The starting design is a 115-residue nanobody that sits against a largely helical face of its target, a bacterial DUF1232 domain-containing protein. Every complex described here is a computed model, and the binding outcomes are predictions drawn from those models, with nothing measured.

Target sequence: MTEQLELHPSGLSRSQFARLEEYMRAADSLALDELLNLTEGHLERASRIYQANRLNNVRLAAAIRDSIIAAASEWENLSMVARHWLAAAILYFAQADDQEPDFSSPIGFEDDAEVLNSCLRFAQLDELCLNPEDYDDV

Starting nanobody: EVQLVESGGGLVQTGDSLRLSCAASGSVSDIDIMAWFRQAPGKQRELVARVFSSGKKSYADFAKVRFTISRDTAKQTVYLQMSSLRPEDTAVYYCAVRFDKVTYWGQGTQVTVSS

Residues are numbered sequentially along each chain, without an antibody numbering scheme.

All three binding loops reach the target, which is rich in acidic residues at this site. In CDR1, D30 and D32 lie along the target's S13 to Q16 stretch. In CDR2, R50 and K56 pair with target carboxylates, as do R98 and K101 in CDR3. The framework adds a hydrophobic patch, with F37 and W105 resting on the target loop that holds P106 and I107. Each mutant is compared with the current lead, which at first is this design.

## Mutant 1: position 101

Changing K to P at position 101 is predicted to weaken binding greatly. In the lead, this CDR3 lysine lies against the target's R19 and Y92, hydrogen bonds to the Y92 backbone, and forms salt bridges with D102 and D112. Proline has neither the reach nor the charge for that job, and it restricts the loop's backbone. These are likely causes only, since the mutant has no reliable modeled position on the target. The lysine stays.

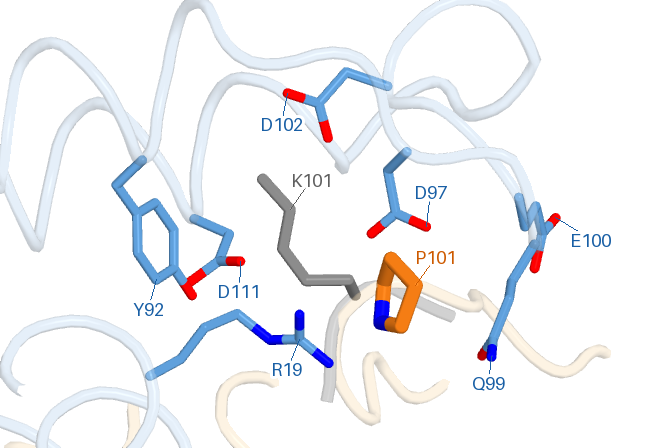
K to P at position 101, overlaid on the lead's pose, with the old side chain in gray, the new one in orange, and target residues including R19, Y92 and D102 in blue. Here and below, any dashes link polar atoms that lie close in one sampled model; the discussion ignores those that don't recur across predictions.

## Mutant 2: position 50

With R to N at position 50, the mutant comes out far behind in the prediction. The arginine extends from CDR2 to form salt bridges with the target's E110 and D136. Asparagine is polar, but it is also short and neutral, so it probably cannot stand in for a cation between these acids. The model yields no dependable arrangement for this complex, and the change is dropped.

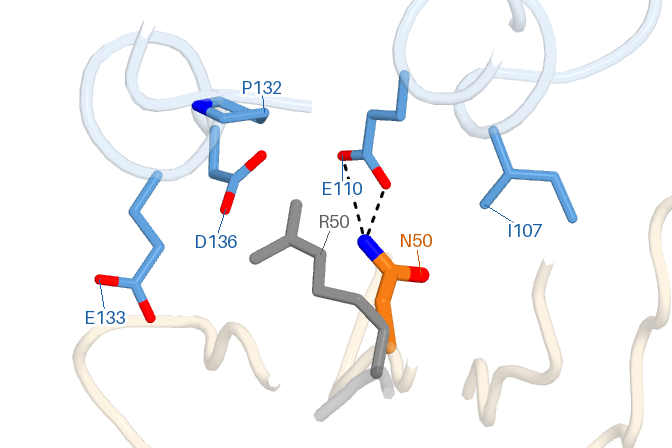
R to N at position 50, with the target's I107, E110 and D136.

## Mutant 3: position 101

Swapping K to W at position 101 is predicted to be strongly deleterious. Tryptophan could in principle offer a broad surface to the target's R19 and Y92, but it has no positive charge for D102 and D112, and its rigid rings may not fit where a flexible lysine does. Its own contacts are unknown because the nanobody's placement is uncertain. The lead is unchanged.

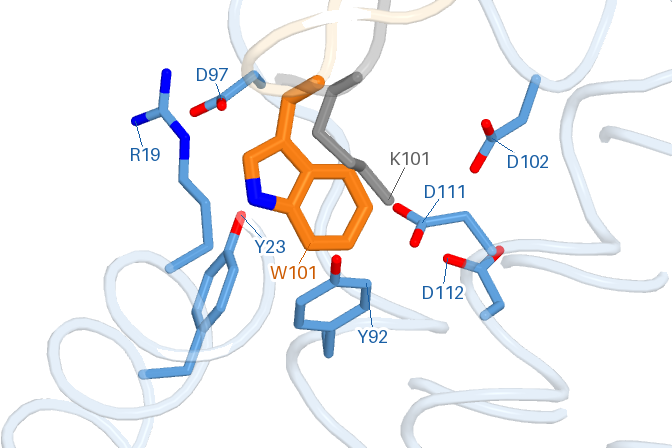
K to W at position 101, among target residues R19, Y92, D102 and D112.

## Mutant 4: position 53

The change of S to N at position 53 is predicted to be roughly neutral. This CDR2 serine touches the target's S13 and hydrogen bonds to its backbone. Asparagine keeps the touch and loses the bond, while elsewhere the binder's T103 gains packing against the target's S105. Either the hydrogen bond is worth little or the new packing offsets its loss. With no clear gain, the change is not carried forward.

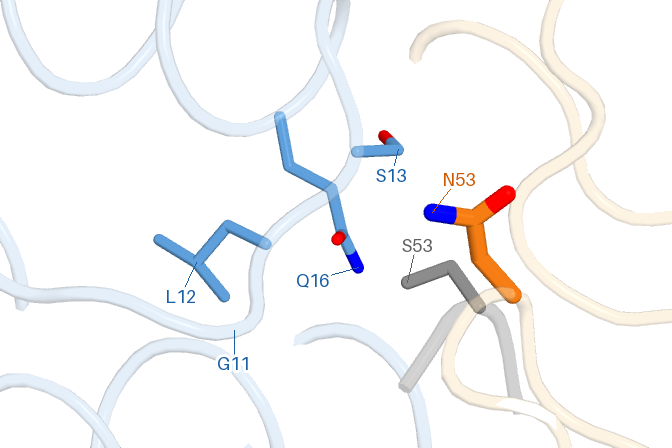
S to N at position 53, beside the target's G11, L12, S13 and Q16.

## Mutant 5: positions 29 and 101

Combining S to W at position 29 with K to I at position 101 puts the mutant far behind in the prediction. The binder's S29, in CDR1, only grazes the target's R14, whereas K101 is paired with the target's D102 and D112. No trustworthy pose emerges. Losing the lysine's charge is the natural suspect, given the proline and tryptophan results, but the new bulk at position 29 may also contribute. Neither change is kept.

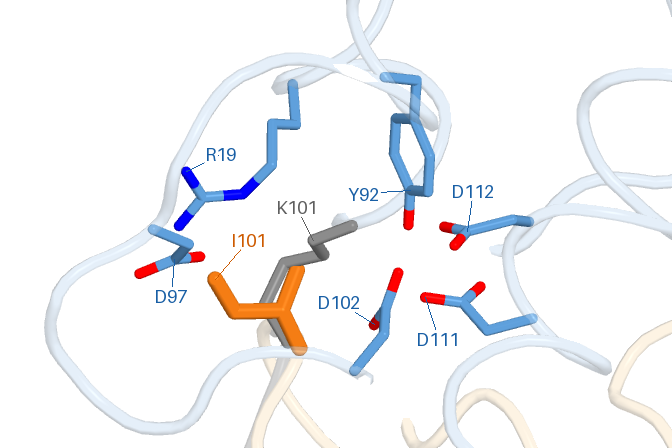
K to I at position 101, overlaid on the lead's pose near the target's R19, Y92, D102 and D112.

## Mutant 6: positions 32 and 33

Together, D to E at position 32 and I to L at position 33 are predicted to weaken binding sharply. The binder's D32 hydrogen bonds to the target's S13 and S15 and leans on Q16, although it sits near the like charge of D111. Its neighbor I33 fits against the target's I107, E110 and D111.

Both changes preserve chemical class while altering length or branching, which suggests that this part of CDR1 depends on exact shape. The mutant cannot be placed with confidence, and the blame cannot be divided. Both are discarded.

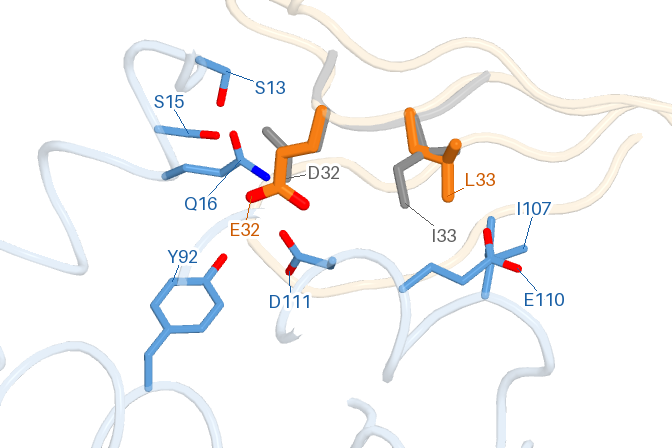
D to E at position 32 and I to L at position 33, superimposed on the lead's pose with the target's S13, S15, I107 and D111.

## Mutant 7: position 50

Going from R to F at position 50 is predicted to be highly deleterious. Phenylalanine retains much of arginine's bulk but cannot form its salt bridges with the target's E110 and D136, and the model finds no convincing fit. Since a small polar residue and a large nonpolar one both fare badly here, the missing charge is a plausible common cause. The arginine remains.

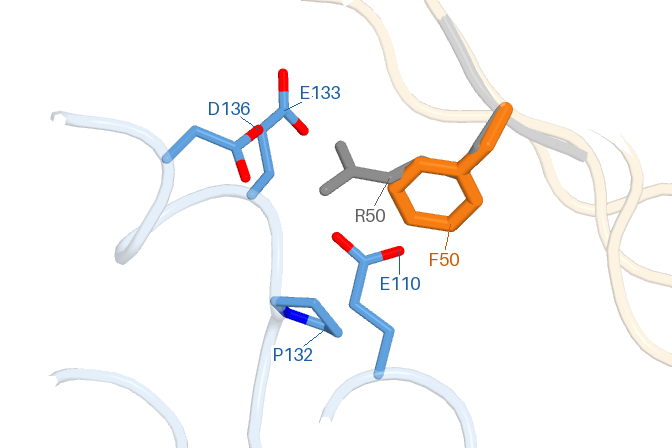
R to F at position 50, overlaid on the lead's pose beside the target's E110, P132, E133 and D136.

## Mutant 8: position 101

Changing K to R at position 101 is predicted to strengthen binding. Arginine preserves what lysine does on the target: packing against R19 and Y92, the hydrogen bond to the Y92 backbone, and the salt bridges with D102 and D112. It also forms a salt bridge with D111, and next door the binder's D100 settles against the target's S15.

Arginine spreads its charge over a broad, flat guanidinium group, which probably lets it engage more of this acidic cluster than lysine's compact tip can. This mutant becomes the current lead.

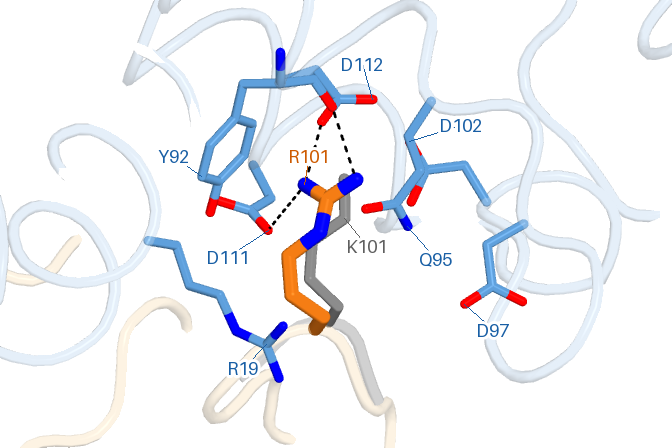
K to R at position 101, with the target's R19, Y92, D102, D111 and D112.

## Mutant 9: positions 57 and 103

A mutant carrying K to T at position 57 and T to D at position 103 comes out ahead in the prediction. Position 57, in CDR2, only brushes the target's E133 with either side chain. In CDR3, D103 keeps threonine's hydrogen bond to the target's S105 but gives up its contact with I107. Elsewhere, the binder's S53 gains a hydrogen bond to the target's Q16, and the binder's D30 stops packing against the target's R14.

These mixed shifts do not clearly explain the gain, and neither change can be credited alone. Both join R101 in the current lead.

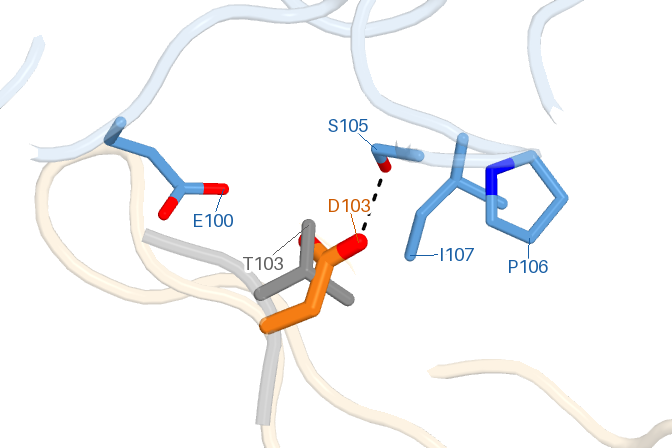
T to D at position 103, next to the target's S105, P106 and I107.

## Mutant 10: positions 50 and 103

Pairing R to K at position 50 with D to S at position 103 is predicted to weaken binding severely. In the lead, R50 bridges the target's E110 and D136, and D103 hydrogen bonds to the target's S105. The mutant's pose is too uncertain to show what survives. Lysine keeps the charge but may lack arginine's span, or serine may be a poor substitute at 103. Conserving the charge at 50 is not enough to protect this pair, and it is set aside.

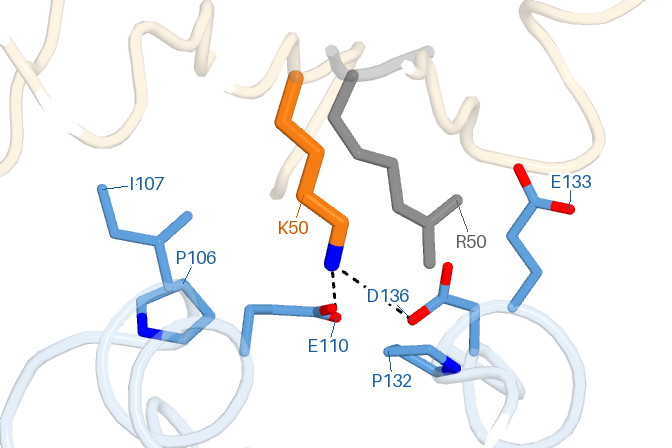
R to K at position 50, near the target's I107, E110, E133 and D136.

## Mutant 11: positions 30 and 98

With D to S at position 30 and R to Y at position 98, the design falls far behind in the prediction. The binder's D30 rests on the target's S13 and hydrogen bonds to the R14 backbone. The binder's R98 lies against the target's G108 and forms salt bridges with D102 and D111. Tyrosine would take a positive charge away from that cluster, a likely cost, though with simultaneous changes and no reliable pose the cause stays open. The lead stands.

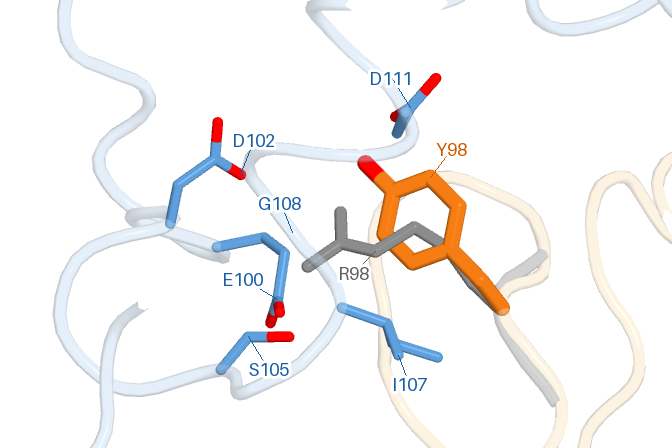
R to Y at position 98, superimposed on the lead's pose with the target's D102, G108 and D111.

## Mutant 12: positions 50 and 54

The combination of R to N at position 50 and S to H at position 54 is predicted to be strongly deleterious. N50 makes only glancing contact with the target's I107 and E110, and the salt bridges with E110 and D136 are gone. H54 trades serine's contact with the target's G11 for packing and a hydrogen bond at E114. Meanwhile, the binder's S53 loses its hydrogen bonds to the target's S13 and Q16.

Asparagine at 50 is already costly alone in mutant 2, and the histidine's new contacts evidently do not rescue it. Neither change goes forward.

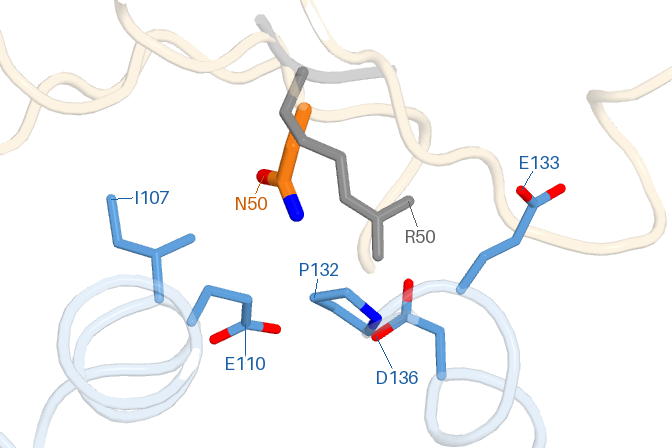
R to N at position 50, shown with target residues I107, E110, P132 and D136.

## Mutant 13: position 53

The change of S to A at position 53 is predicted to be beneficial. Alanine still sits against the target's S13, but cannot make serine's hydrogen bonds to the S13 backbone and Q16. The binder's D30 also regains its packing against the target's R14.

A polar group must shed water to bond across an interface, so these hydrogen bonds may bring little net benefit. That reading also fits asparagine's neutral result, though the contacts alone do not establish why alanine does better. A53 enters the current lead.

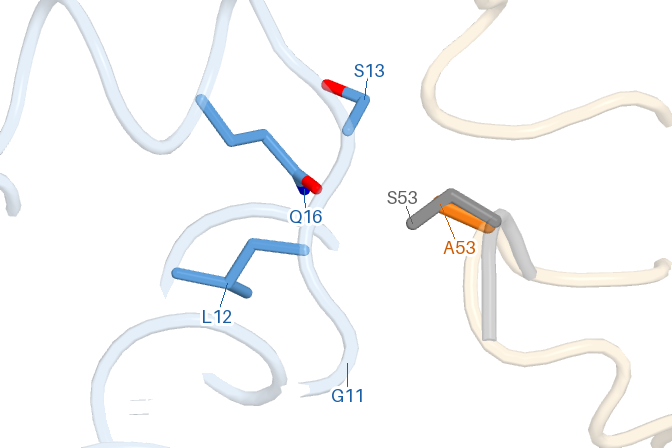
S to A at position 53, alongside the target's G11, L12, S13 and Q16.

## Mutant 14: position 103

Swapping D to G at position 103 is predicted to weaken binding greatly. Glycine has no side chain to hydrogen bond with the target's S105, as both aspartate and threonine do, and its flexibility may loosen CDR3. Either effect could matter, but the modeled complex is too doubtful to distinguish them. The aspartate stays.

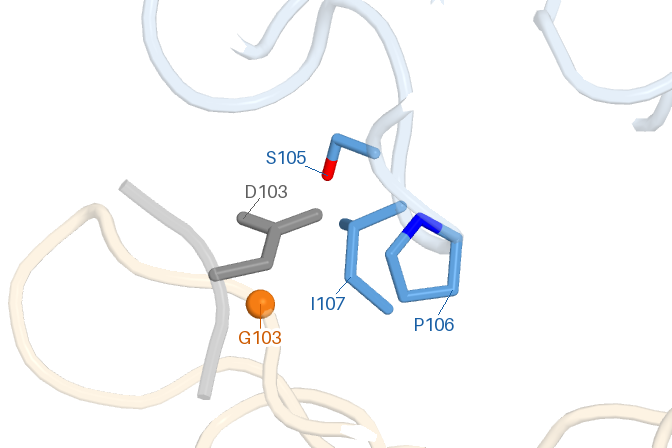
D to G at position 103, by the target's S105, P106 and I107.

## Mutant 15: position 99

With F to L at position 99, the mutant comes out about level in the prediction. Although it lies between closely engaged CDR3 residues, position 99 only skims the target's S15 with either side chain. Exchanging one hydrophobic group for another probably alters little at the interface, and the lead keeps F99.

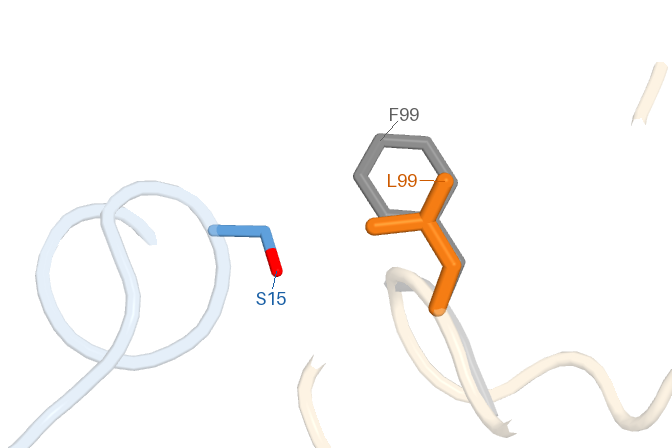
F to L at position 99, with the target's S15.

## The resulting design

The best design overall is mutant 13, which comes out far ahead of the start in the prediction and has a confidently modeled interface. It carries S to A at position 53, K to T at position 57, K to R at position 101, and T to D at position 103.

Final nanobody: EVQLVESGGGLVQTGDSLRLSCAASGSVSDIDIMAWFRQAPGKQRELVARVFASGKTSYADFAKVRFTISRDTAKQTVYLQMSSLRPEDTAVYYCAVRFDRVDYWGQGTQVTVSS

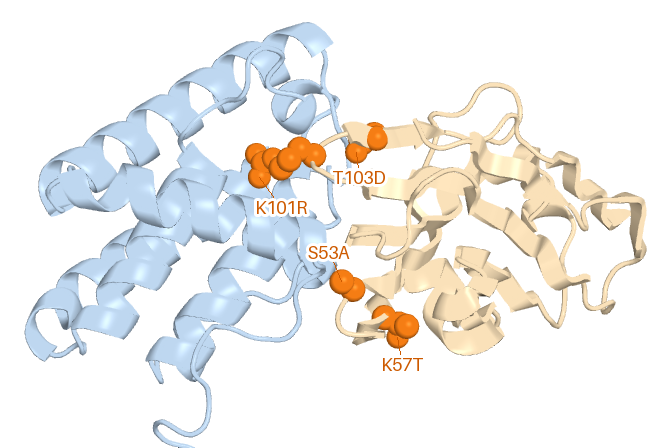
The whole final complex, with the target in pale blue, the binder in pale orange, and the side chains that differ from the start as orange spheres.

## What this target wants

Above all, the predictions favor long, positively charged side chains facing the target's acids. That means arginine at binder position 50 for E110 and D136, and arginine in preference to lysine at 101 for D102, D111 and D112. The binder's R98 also appears worth keeping, though its only replacement comes paired with another change.

Around those charges, the models favor a small alanine at 53 and a hydrogen-bonding side chain at 103, such as aspartate, for the target's S105. They also support leaving the binder's D32 and I33 as they are. Its aromatic F37, F52 and W105 supply packing in both the starting and final models but remain untested, while position 99 tolerates leucine.

The changes to avoid, by these predictions, are uncharged residues at 50 or 101 and glycine at 103. Even conservative swaps deserve caution at closely fitted positions, where reach and shape seem to matter along with charge.